The target is the molybdopterin-guanine dinucleotide biosynthesis protein from Micrococcales.

Target sequence: MLIDAIVLSGGRSARLDSVPKSEFTVDGVTLLERTIAAIEGARHIVVVGPQPGRPLPDSVLLAREDPPYSGPVAAIAAGLDALREGFLSPTGRAGDVAEPSEATLVLACDMPQVHLAVGALEQALAAHPDADGVIAVDSGDREQPLAACYRTHAIAEAVARRRAAGPLDSMRVFELIEDLDLRPVIVPAGTTSDVDSWADAARLSALPPTNR

Starting minibinder sequence: MYRALYWIFASDEDPDLEDELRAFLARLEEDPAVRVVRLLARPYGRGKRRKGKRRGWFLLLIAFSDREALDAASRAARRLLAGYPVFSTEMEAR

Co-folded model of the target and the binder:
């Protein structure tokens, strides 16, 4: 299965004094780096967010929603836009076209244990050829739309339809995906635990970036 | 060289769209500056039923030898595709 990935790294949290979540570290590795490592098997990876403090691998694309901080739907759309260059990439011969990926992983970067979900999401999507995607479900039965693997045409259509209807800013992710046939994937406890407060950081052993 | 991509999402409400797209592409290729590189389709018959309609999509990749040909095709595509959800992009290829 040909898979591309979008990593959303642009979130701000007032509960963390606006320290970028993506720059927190667990065992010396930033949350952004951990998320990229979890999806290294993807064909193309785009990070949507501000320039990270540590360099991205050369193969990873960086994109930004315009205006910045327009919310996760705008960020997903910016990621899909950036991945479209892979559809148009020349293969060195006239007439050749890169194909759309079959699936696109969409991951927030604030979940230190998200690597526990990626394989399960990919396997579940492969087992359901008729589904629009698969979505992680945590121990509280909450669907995690930013820990999910969508059929690329399904999420692209959802974005295209919403853009045709109006601006994407402030749109909730559940509004974007409301018509998609998503299959739940129950993940191990802790898989989608996220860093959103100093208490979360302490519980997850996530350290803020050092100022130097 | 220039390229344009159109990814059009539609449903069986528009049963003639595939034929219209193929006719549009055939007309465009009357200009020797224009070549259709790819037409990919998910026909409505293979699509899911959503809100009582079967959905499909069409992906067109078109190459142009000059900017004037690209601009003319873009105007024509905009008229044909008005009202459809579309991802589109245009680029100069090396």
């Amino acid at each position: 299965m040909l898979i591309d990935a979008i990593v959303l790294s642009g979130g701000r949290s007032a509960r963390l004094d606006s320290v970028p979540k993506s720059e927190f570290t667990v065992d010396g590795v930033t949350l952004l780096e951990r998320t990229i490592a979890a999806i290294e098997g993807a064909r193309h990876i785009v990070v949507v967010g501000p320039q990270p403090g540590r360099p991205l691998p050369d193969s990873v694309l960086l994109a930004r929603e315009d205006p910045p901080y327009s919310g996760p739907v705008a960020a997903i759309a910016a990621g899909l836009d950036a991945l479209r260059e892979g559809f148009l990439s020349p293969t060195g011969r006239a007439g050749d076209v890169a194909e759309p990926s079959e699936a696109t992983l969409v991951l927030a970067c604030d979940m230190p244990q998200v690597h526990l979900a990626v394989g399960a999401l990919e396997q579940a999507l492969a087992a359901h050829p008729d589904a629009d995607g698969v979505i992680a479900v945590d121990s509280g039965d909450r669907e995690q739309p930013l820990a999910a693997c969508y059929r690329t045409h399904a999420i692209a259509e959802a974005v295209a339809r919403r853009r045709a209807a109006g601006p994407l800013d402030s749109m909730r992710v559940f509004e974007l995906i409301e018509d998609l046939d998503l299959r739940p994937v129950i993940v191990p406890a802790g898989t989608t635990s996220d860093v959103d407060s100093w208490a979360d950081a302490a519980r997850l052993s996530a350290l803020p970036p050092t100022n130097r | 060289m220039y390229r344009a991509l159109y990814w059009i999402f539609a449903s069986d409400e528009d049963p003639d769209l595939e034929d219209e797209l193929r006719a549009f592409l055939a007309r465009l290729e009357e200009d020797p500056a224009v070549r259709v590189v790819r037409l990919l389709a998910r026909p409505y018959g293979r699509g899911k039923r959503r809100k009582g309609k079967r959905r499909g999509w069409f992906l067109l990749l078109i190459a142009f030898s000059d900017r004037e040909a690209l601009d003319a095709a873009s105007r024509a595509a905009r008229r044909l595709l008005a009202g459809y959800p579309v991802f589109s992009t245009e680029m100069e290829a090396r």

All structures and binding changes here are computational predictions, not measurements.

## Mutant 1

Problem: Does mutating binder arginine 35 to proline, arginine 50 to alanine and phenylalanine 87 to tryptophan favor binding? Arg35 has no stable target contact, loop residue Arg50 bonds to target Asp132 and Asp179, and Phe87, on strand 4, rests against target Leu80, Arg84, Ala156, Val159 and Ala160.

Solution: It disfavors predicted binding. Trp87 hydrogen-bonds to target Asp81 but leaves Ala160, Ala50 loses the loop's bonds at that position, and the binder shifts. The larger ring or the proline within a strand may be responsible.

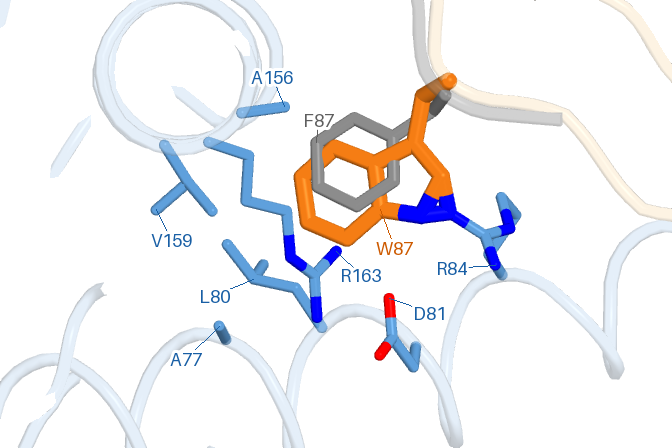
Phenylalanine 87 to tryptophan near target Asp81 and Arg84, with the old side chain gray, the new orange and target residues blue. Here and below, any dashes link polar atoms that lie close in one sampled model; only those that persist from model to model count as bonds in the text.

## Mutant 2

Problem: Binder Arg50 forms a salt bridge with target Asp132 and a hydrogen bond to the Asp179 backbone. Where does arginine 50 to lysine stand relative to the starting design?

Solution: About level in predicted binding, and it is not kept. Lys50 holds neither contact, suggesting that both contribute little.

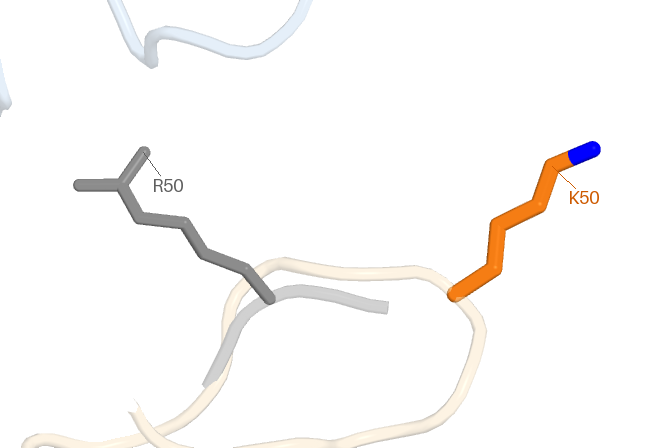
Arginine 50 to lysine, with the old binder overlaid on the new pose and no target residue near enough to draw.

## Mutant 3

Problem: Should I expect binder arginine 35 to histidine, arginine 38 to isoleucine and phenylalanine 87 to leucine to boost binding? On strand 2, Arg35 lacks a partner and Arg38 touches target Val97; Phe87 spans two target helices.

Solution: Yes, a boost is predicted, making this the best design so far. His35 stays free, Ile38 keeps target Val97, and Leu87 touches only target Ala156 and Ala160 as the binder shifts. The smaller leucine may let it settle better, though no mutation is isolated.

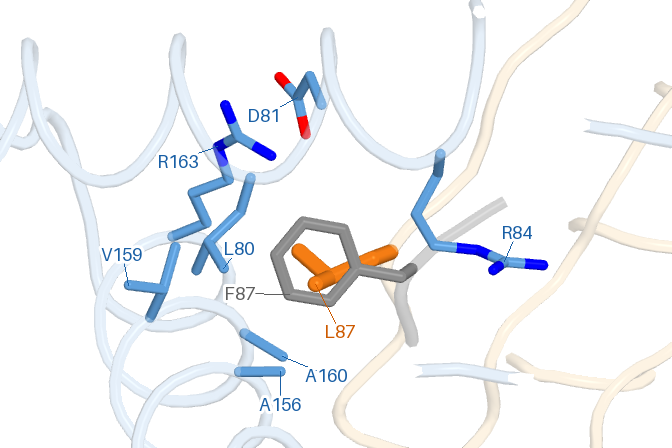
Phenylalanine 87 to leucine near target Arg84, Ala156 and Ala160.

## Mutant 4

Problem: Is binding worse with binder tryptophan 7 to tyrosine, histidine 35 to arginine and leucine 87 to proline? Trp7, on strand 1, nestles against target Pro100, Thr152, His153 and Ala156. His35 is free, and Leu87 covers target Ala156 and Ala160.

Solution: Yes, predicted binding is far worse, and the binder cannot be placed reliably. Proline lacks a backbone NH and may disrupt strand 4, while tyrosine offers less surface than tryptophan.

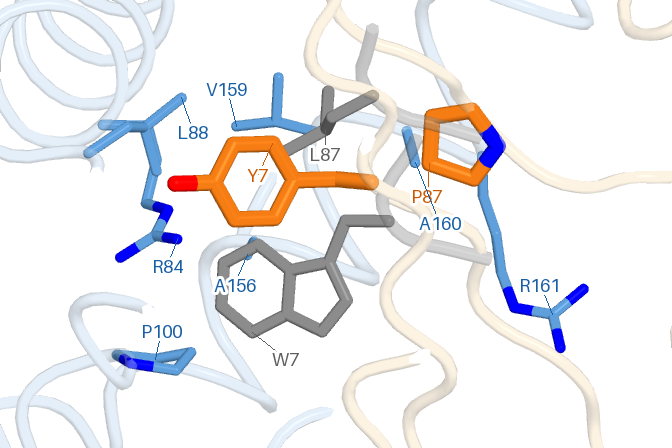
Tryptophan 7 to tyrosine and leucine 87 to proline, overlaid on the earlier pose near target Pro100 and Ala156.

## Mutant 5

Problem: Predict how affinity shifts with binder tryptophan 7 to phenylalanine, isoleucine 38 to arginine and threonine 89 to glutamate. The old residues touch the target's Pro100 patch, Val97 and Glu85, respectively.

Solution: Downward; predicted affinity drops. Phe7 loses target Pro100 and Thr152, and Arg38 only grazes the target. Glu89 pairs with target Arg84 but lies near Asp81 and Glu85. Both lost packing and charge repulsion could contribute.

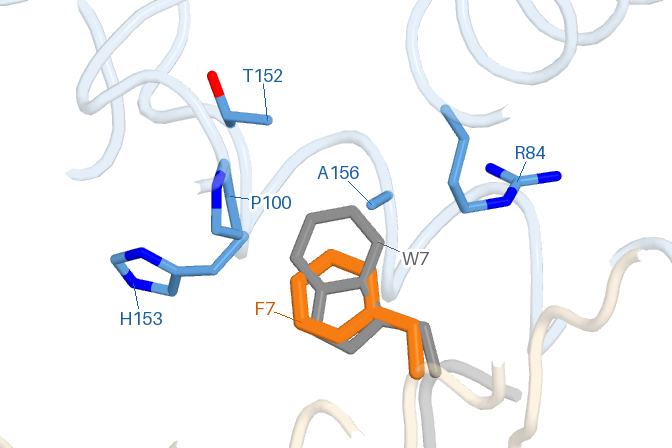
Tryptophan 7 to phenylalanine near target Pro100, Thr152 and His153.

## Mutant 6

Problem: Comment on whether binder arginine 3 to lysine, histidine 35 to arginine and leucine 59 to tyrosine favor binding. Arg3 hydrogen-bonds to the target backbone at Leu88 and Ser89, His35 is free, and Leu59, on strand 3, touches target Pro100.

Solution: They leave predicted binding about the same and are not kept. Lys3 leans on target Leu88, as Thr89 now does, and Tyr59 retains target Pro100 while binder Trp57 loses it. Gains and losses may cancel.

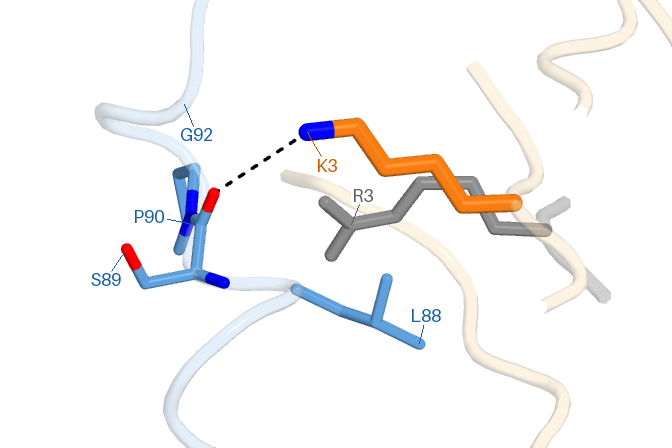
Arginine 3 to lysine near target Leu88 and Ser89.

## Mutant 7

Problem: Where does a binder with tryptophan 7 to arginine, tryptophan 57 to phenylalanine and leucine 59 to isoleucine stand? All three old residues touch target Pro100, and both tryptophans also meet target His153.

Solution: Far behind the best design so far in predicted binding, with no dependable bound arrangement. Putting a charge into this hydrophobic cluster while trimming a ring plausibly breaks it up.

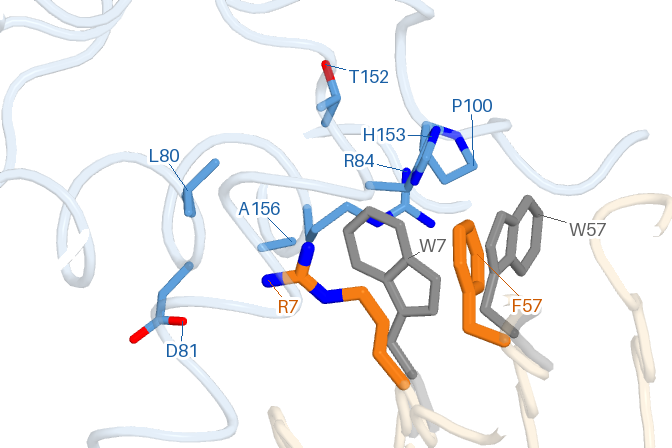
Tryptophan 7 to arginine and tryptophan 57 to phenylalanine, overlaid on the earlier pose near target Pro100 and His153.

## Mutant 8

Problem: Should I expect a boost from binder methionine 1 to glutamine, isoleucine 38 to arginine and leucine 61 to methionine? Met1 has no lasting contact, Ile38 touches target Val97, and Leu61, on strand 3, touches target Leu88 and Val97.

Solution: Yes, stronger binding is predicted, and all three carry forward. Gln1 stays free, Arg38 meets target Ala98, and Met61 keeps target Leu88. Binder Leu40 and Thr89 gain target Glu99 and Leu88, respectively. Flexible methionine may ease this packing, but its share is unknown.

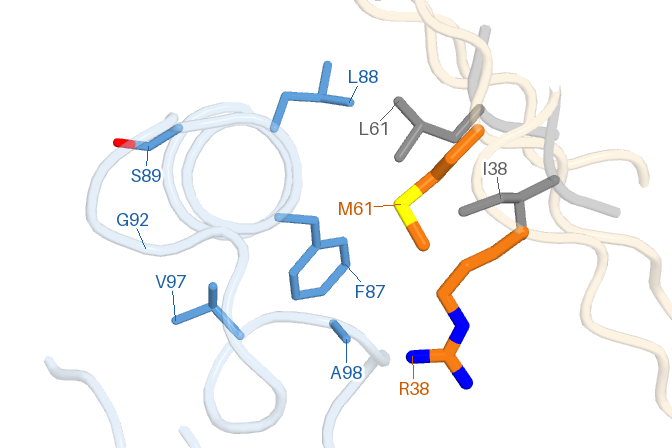
Leucine 61 to methionine and isoleucine 38 to arginine near target Leu88, Val97 and Ala98.

## Mutant 9

Problem: Binder Phe9, on strand 1, lies along a target helix at His153, Ala156, Glu157 and Ala160. Is phenylalanine 9 to tyrosine worse than the best design so far?

Solution: Yes, far worse in predicted binding, and no convincing complex emerges. The only addition is a hydroxyl, which probably finds no room or bonding partner against the helix.

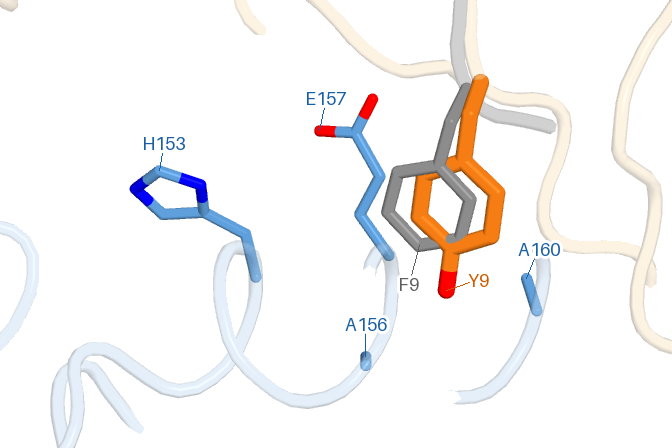
Phenylalanine 9 to tyrosine, overlaid on the earlier pose near target Ala156, Glu157 and Ala160.

## Mutant 10

Problem: Which way does affinity move with binder phenylalanine 9 to tyrosine, arginine 38 to lysine and leucine 87 to phenylalanine? Phe9 and Leu87 share target Ala156 and Ala160, while Arg38 touches target Ala98.

Solution: Sharply downward, the prediction says, leaving the binder's placement uncertain. Tyr9 alone causes such a fall, so this reveals little about the other mutations.

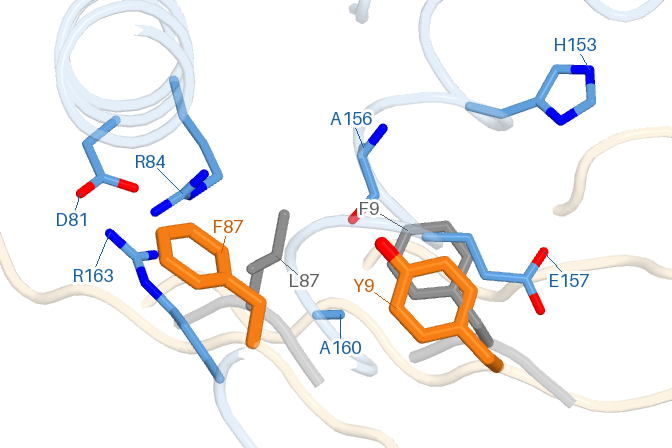
Leucine 87 to phenylalanine and phenylalanine 9 to tyrosine, overlaid on the earlier pose near target Arg84, Ala156 and Ala160.

## Mutant 11

Problem: Do binder phenylalanine 9 to methionine, proline 85 to phenylalanine and threonine 89 to isoleucine favor binding? Phe9 and loop residue Pro85 meet the target helix around Ala160. Thr89 hydrogen-bonds to target Arg84 and touches Glu85 and Leu88.

Solution: They strongly disfavor predicted binding. With no trustworthy structure, the missing ring, altered loop and lost hydroxyl all remain possible causes.

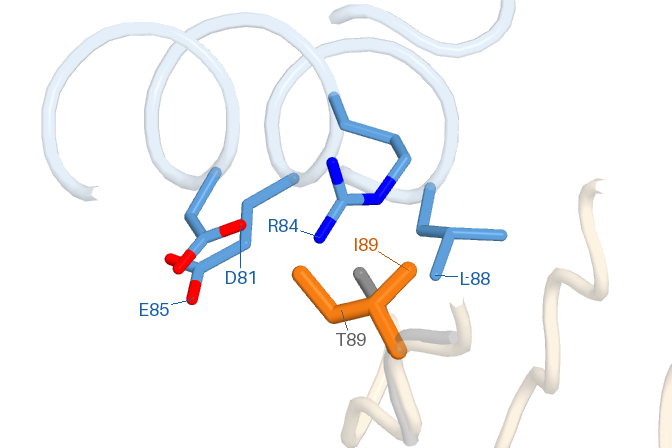
Threonine 89 to isoleucine, overlaid on the earlier pose near target Arg84, Glu85 and Leu88.

## Mutant 12

Problem: Where do arginine 3 to methionine, alanine 4 to methionine and methionine 61 to valine leave the binder? Arg3 and Met61 rest on target Leu88, which Ala4 only brushes.

Solution: Behind the best design so far in predicted binding. Met3 and Val61 keep target Leu88 and Met4 is free, but binder Leu40 and Arg55 lose packing against target Glu99 and Glu157, respectively. Shorter valine may fit more loosely, though the contacts leave the cause unclear.

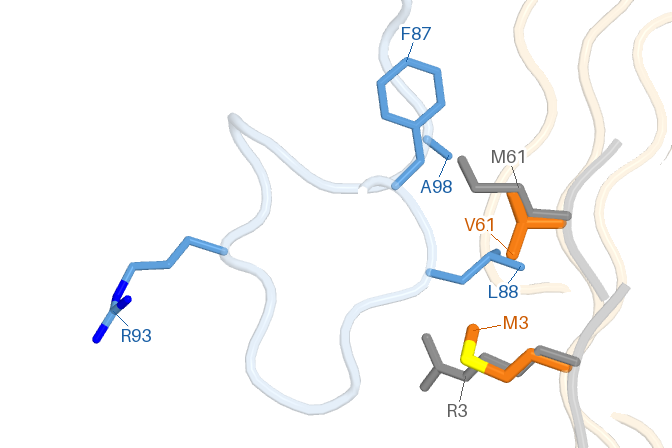
Arginine 3 to methionine and methionine 61 to valine near target Phe87 and Leu88.

## Mutant 13

Problem: Binder Arg42, on strand 2, only skims target His153. Should I expect arginine 42 to glutamine to boost binding?

Solution: Yes, a boost is predicted, and the mutation carries forward. Gln42 still skims the histidine, while binder Val37 gains target Val97 and binder Arg38 forms a salt bridge with target Glu99. The benefit seems indirect, perhaps because a shorter, neutral side chain lets strand 2 settle.

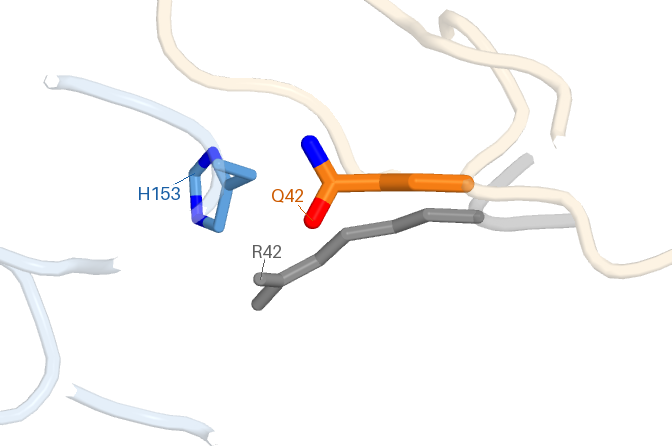
Arginine 42 to glutamine beside target His153.

## Mutant 14

Problem: Is binding worse with binder glutamine 42 to arginine, leucine 87 to proline and threonine 89 to glutamate? Gln42 grazes target His153, Leu87 touches target Arg84, Ala156 and Ala160, and Thr89 hydrogen-bonds to that arginine.

Solution: Yes, predicted binding is much worse, with no reliable placement. As in mutant 4, proline may distort strand 4, here alongside an added negative charge and the reversal of a helpful mutation.

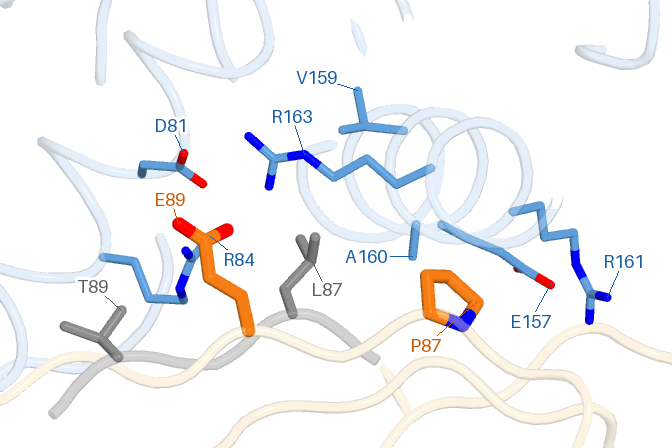
Leucine 87 to proline and threonine 89 to glutamate, overlaid on the earlier pose near target Asp81, Arg84 and Ala160.

## Mutant 15

Problem: Predict the affinity shift from binder glutamine 42 to arginine, leucine 59 to phenylalanine and methionine 61 to leucine. The old residues respectively brush target His153, rest on Pro100 and touch Val97.

Solution: Downward; affinity is expected to drop. Phe59 adds target Phe87 and Glu99, but Leu61 makes only glancing contact. The two contacts gained with Gln42 disappear, so restoring arginine may explain part of the decline.

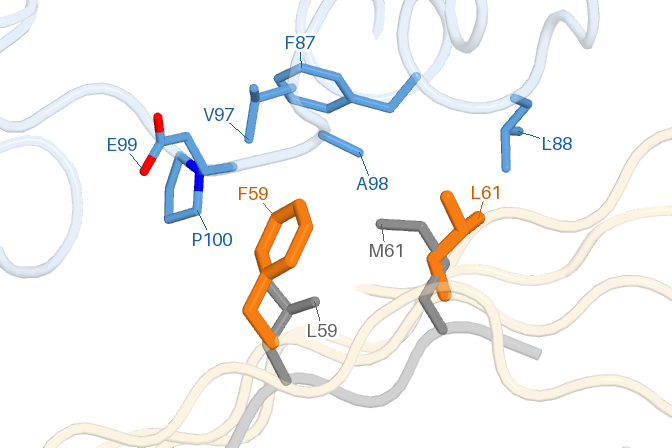
Leucine 59 to phenylalanine and methionine 61 to leucine near target Phe87, Val97 and Pro100.

## Mutant 16

Problem: Comment on whether binder tryptophan 7 to tyrosine, leucine 59 to phenylalanine and threonine 89 to glutamate favor binding. Trp7 and Leu59 share target Pro100, and Thr89 hydrogen-bonds to target Arg84.

Solution: They disfavor predicted binding. Tyr7 trades target Thr152 for Arg84, and Glu89 pairs with that arginine but again neighbors target Asp81 and Glu85. Phe59 reaches further, yet packing on target Val97 and the salt bridge to Glu99 vanish. Crowding and repulsion may both contribute.

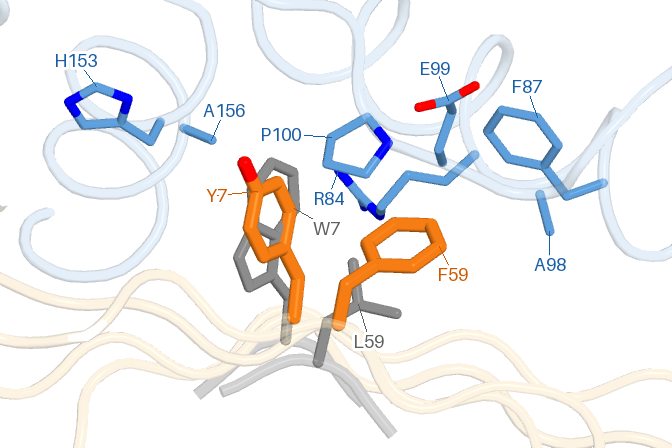
Tryptophan 7 to tyrosine and leucine 59 to phenylalanine near target Phe87, Pro100 and His153.

## What the target wants

The best design overall is mutant 13, predicted to bind far better than the start. It carries methionine 1 to glutamine, arginine 35 to histidine, arginine 42 to glutamine, leucine 61 to methionine and phenylalanine 87 to leucine.

Final sequence: QYRALYWIFASDEDPDLEDELRAFLARLEEDPAVHVVRLLAQPYGRGKRRKGKRRGWFLLMIAFSDREALDAASRAARRLLAGYPVLSTEMEAR

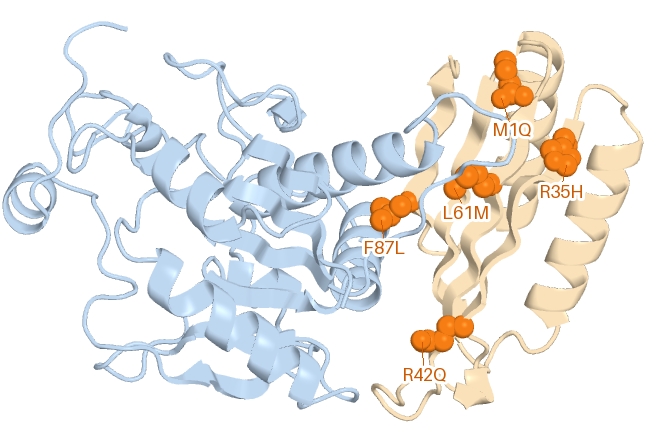
The final complex, with the target pale blue, the binder pale orange and side chains that differ from the start as orange spheres.

The predictions favor a largely hydrophobic sheet face laid across the target's helices. At its center, binder position 7 suits a large tryptophan ring against target Pro100 and His153. Binder positions 9 and 87 suit phenylalanine and leucine over target Ala156 and Ala160. Binder Leu5 and Met91 cover target Leu88, while Leu59 and Met61 meet the target loop at Pro100 and Val97.

Around this core, the predictions favor glutamine over arginine at binder position 42, and retain Thr89 bonded to target Arg84 and Arg38 paired with target Glu99. The contacts of binder Arg50 appear dispensable.

The clearest thing to avoid is tyrosine at binder position 9. On evidence from combined mutations only, the predictions also disfavor smaller or charged residues at 7, proline at 87, phenylalanine at 59, and glutamate at 89 beside the target's acidic Asp81 and Glu85.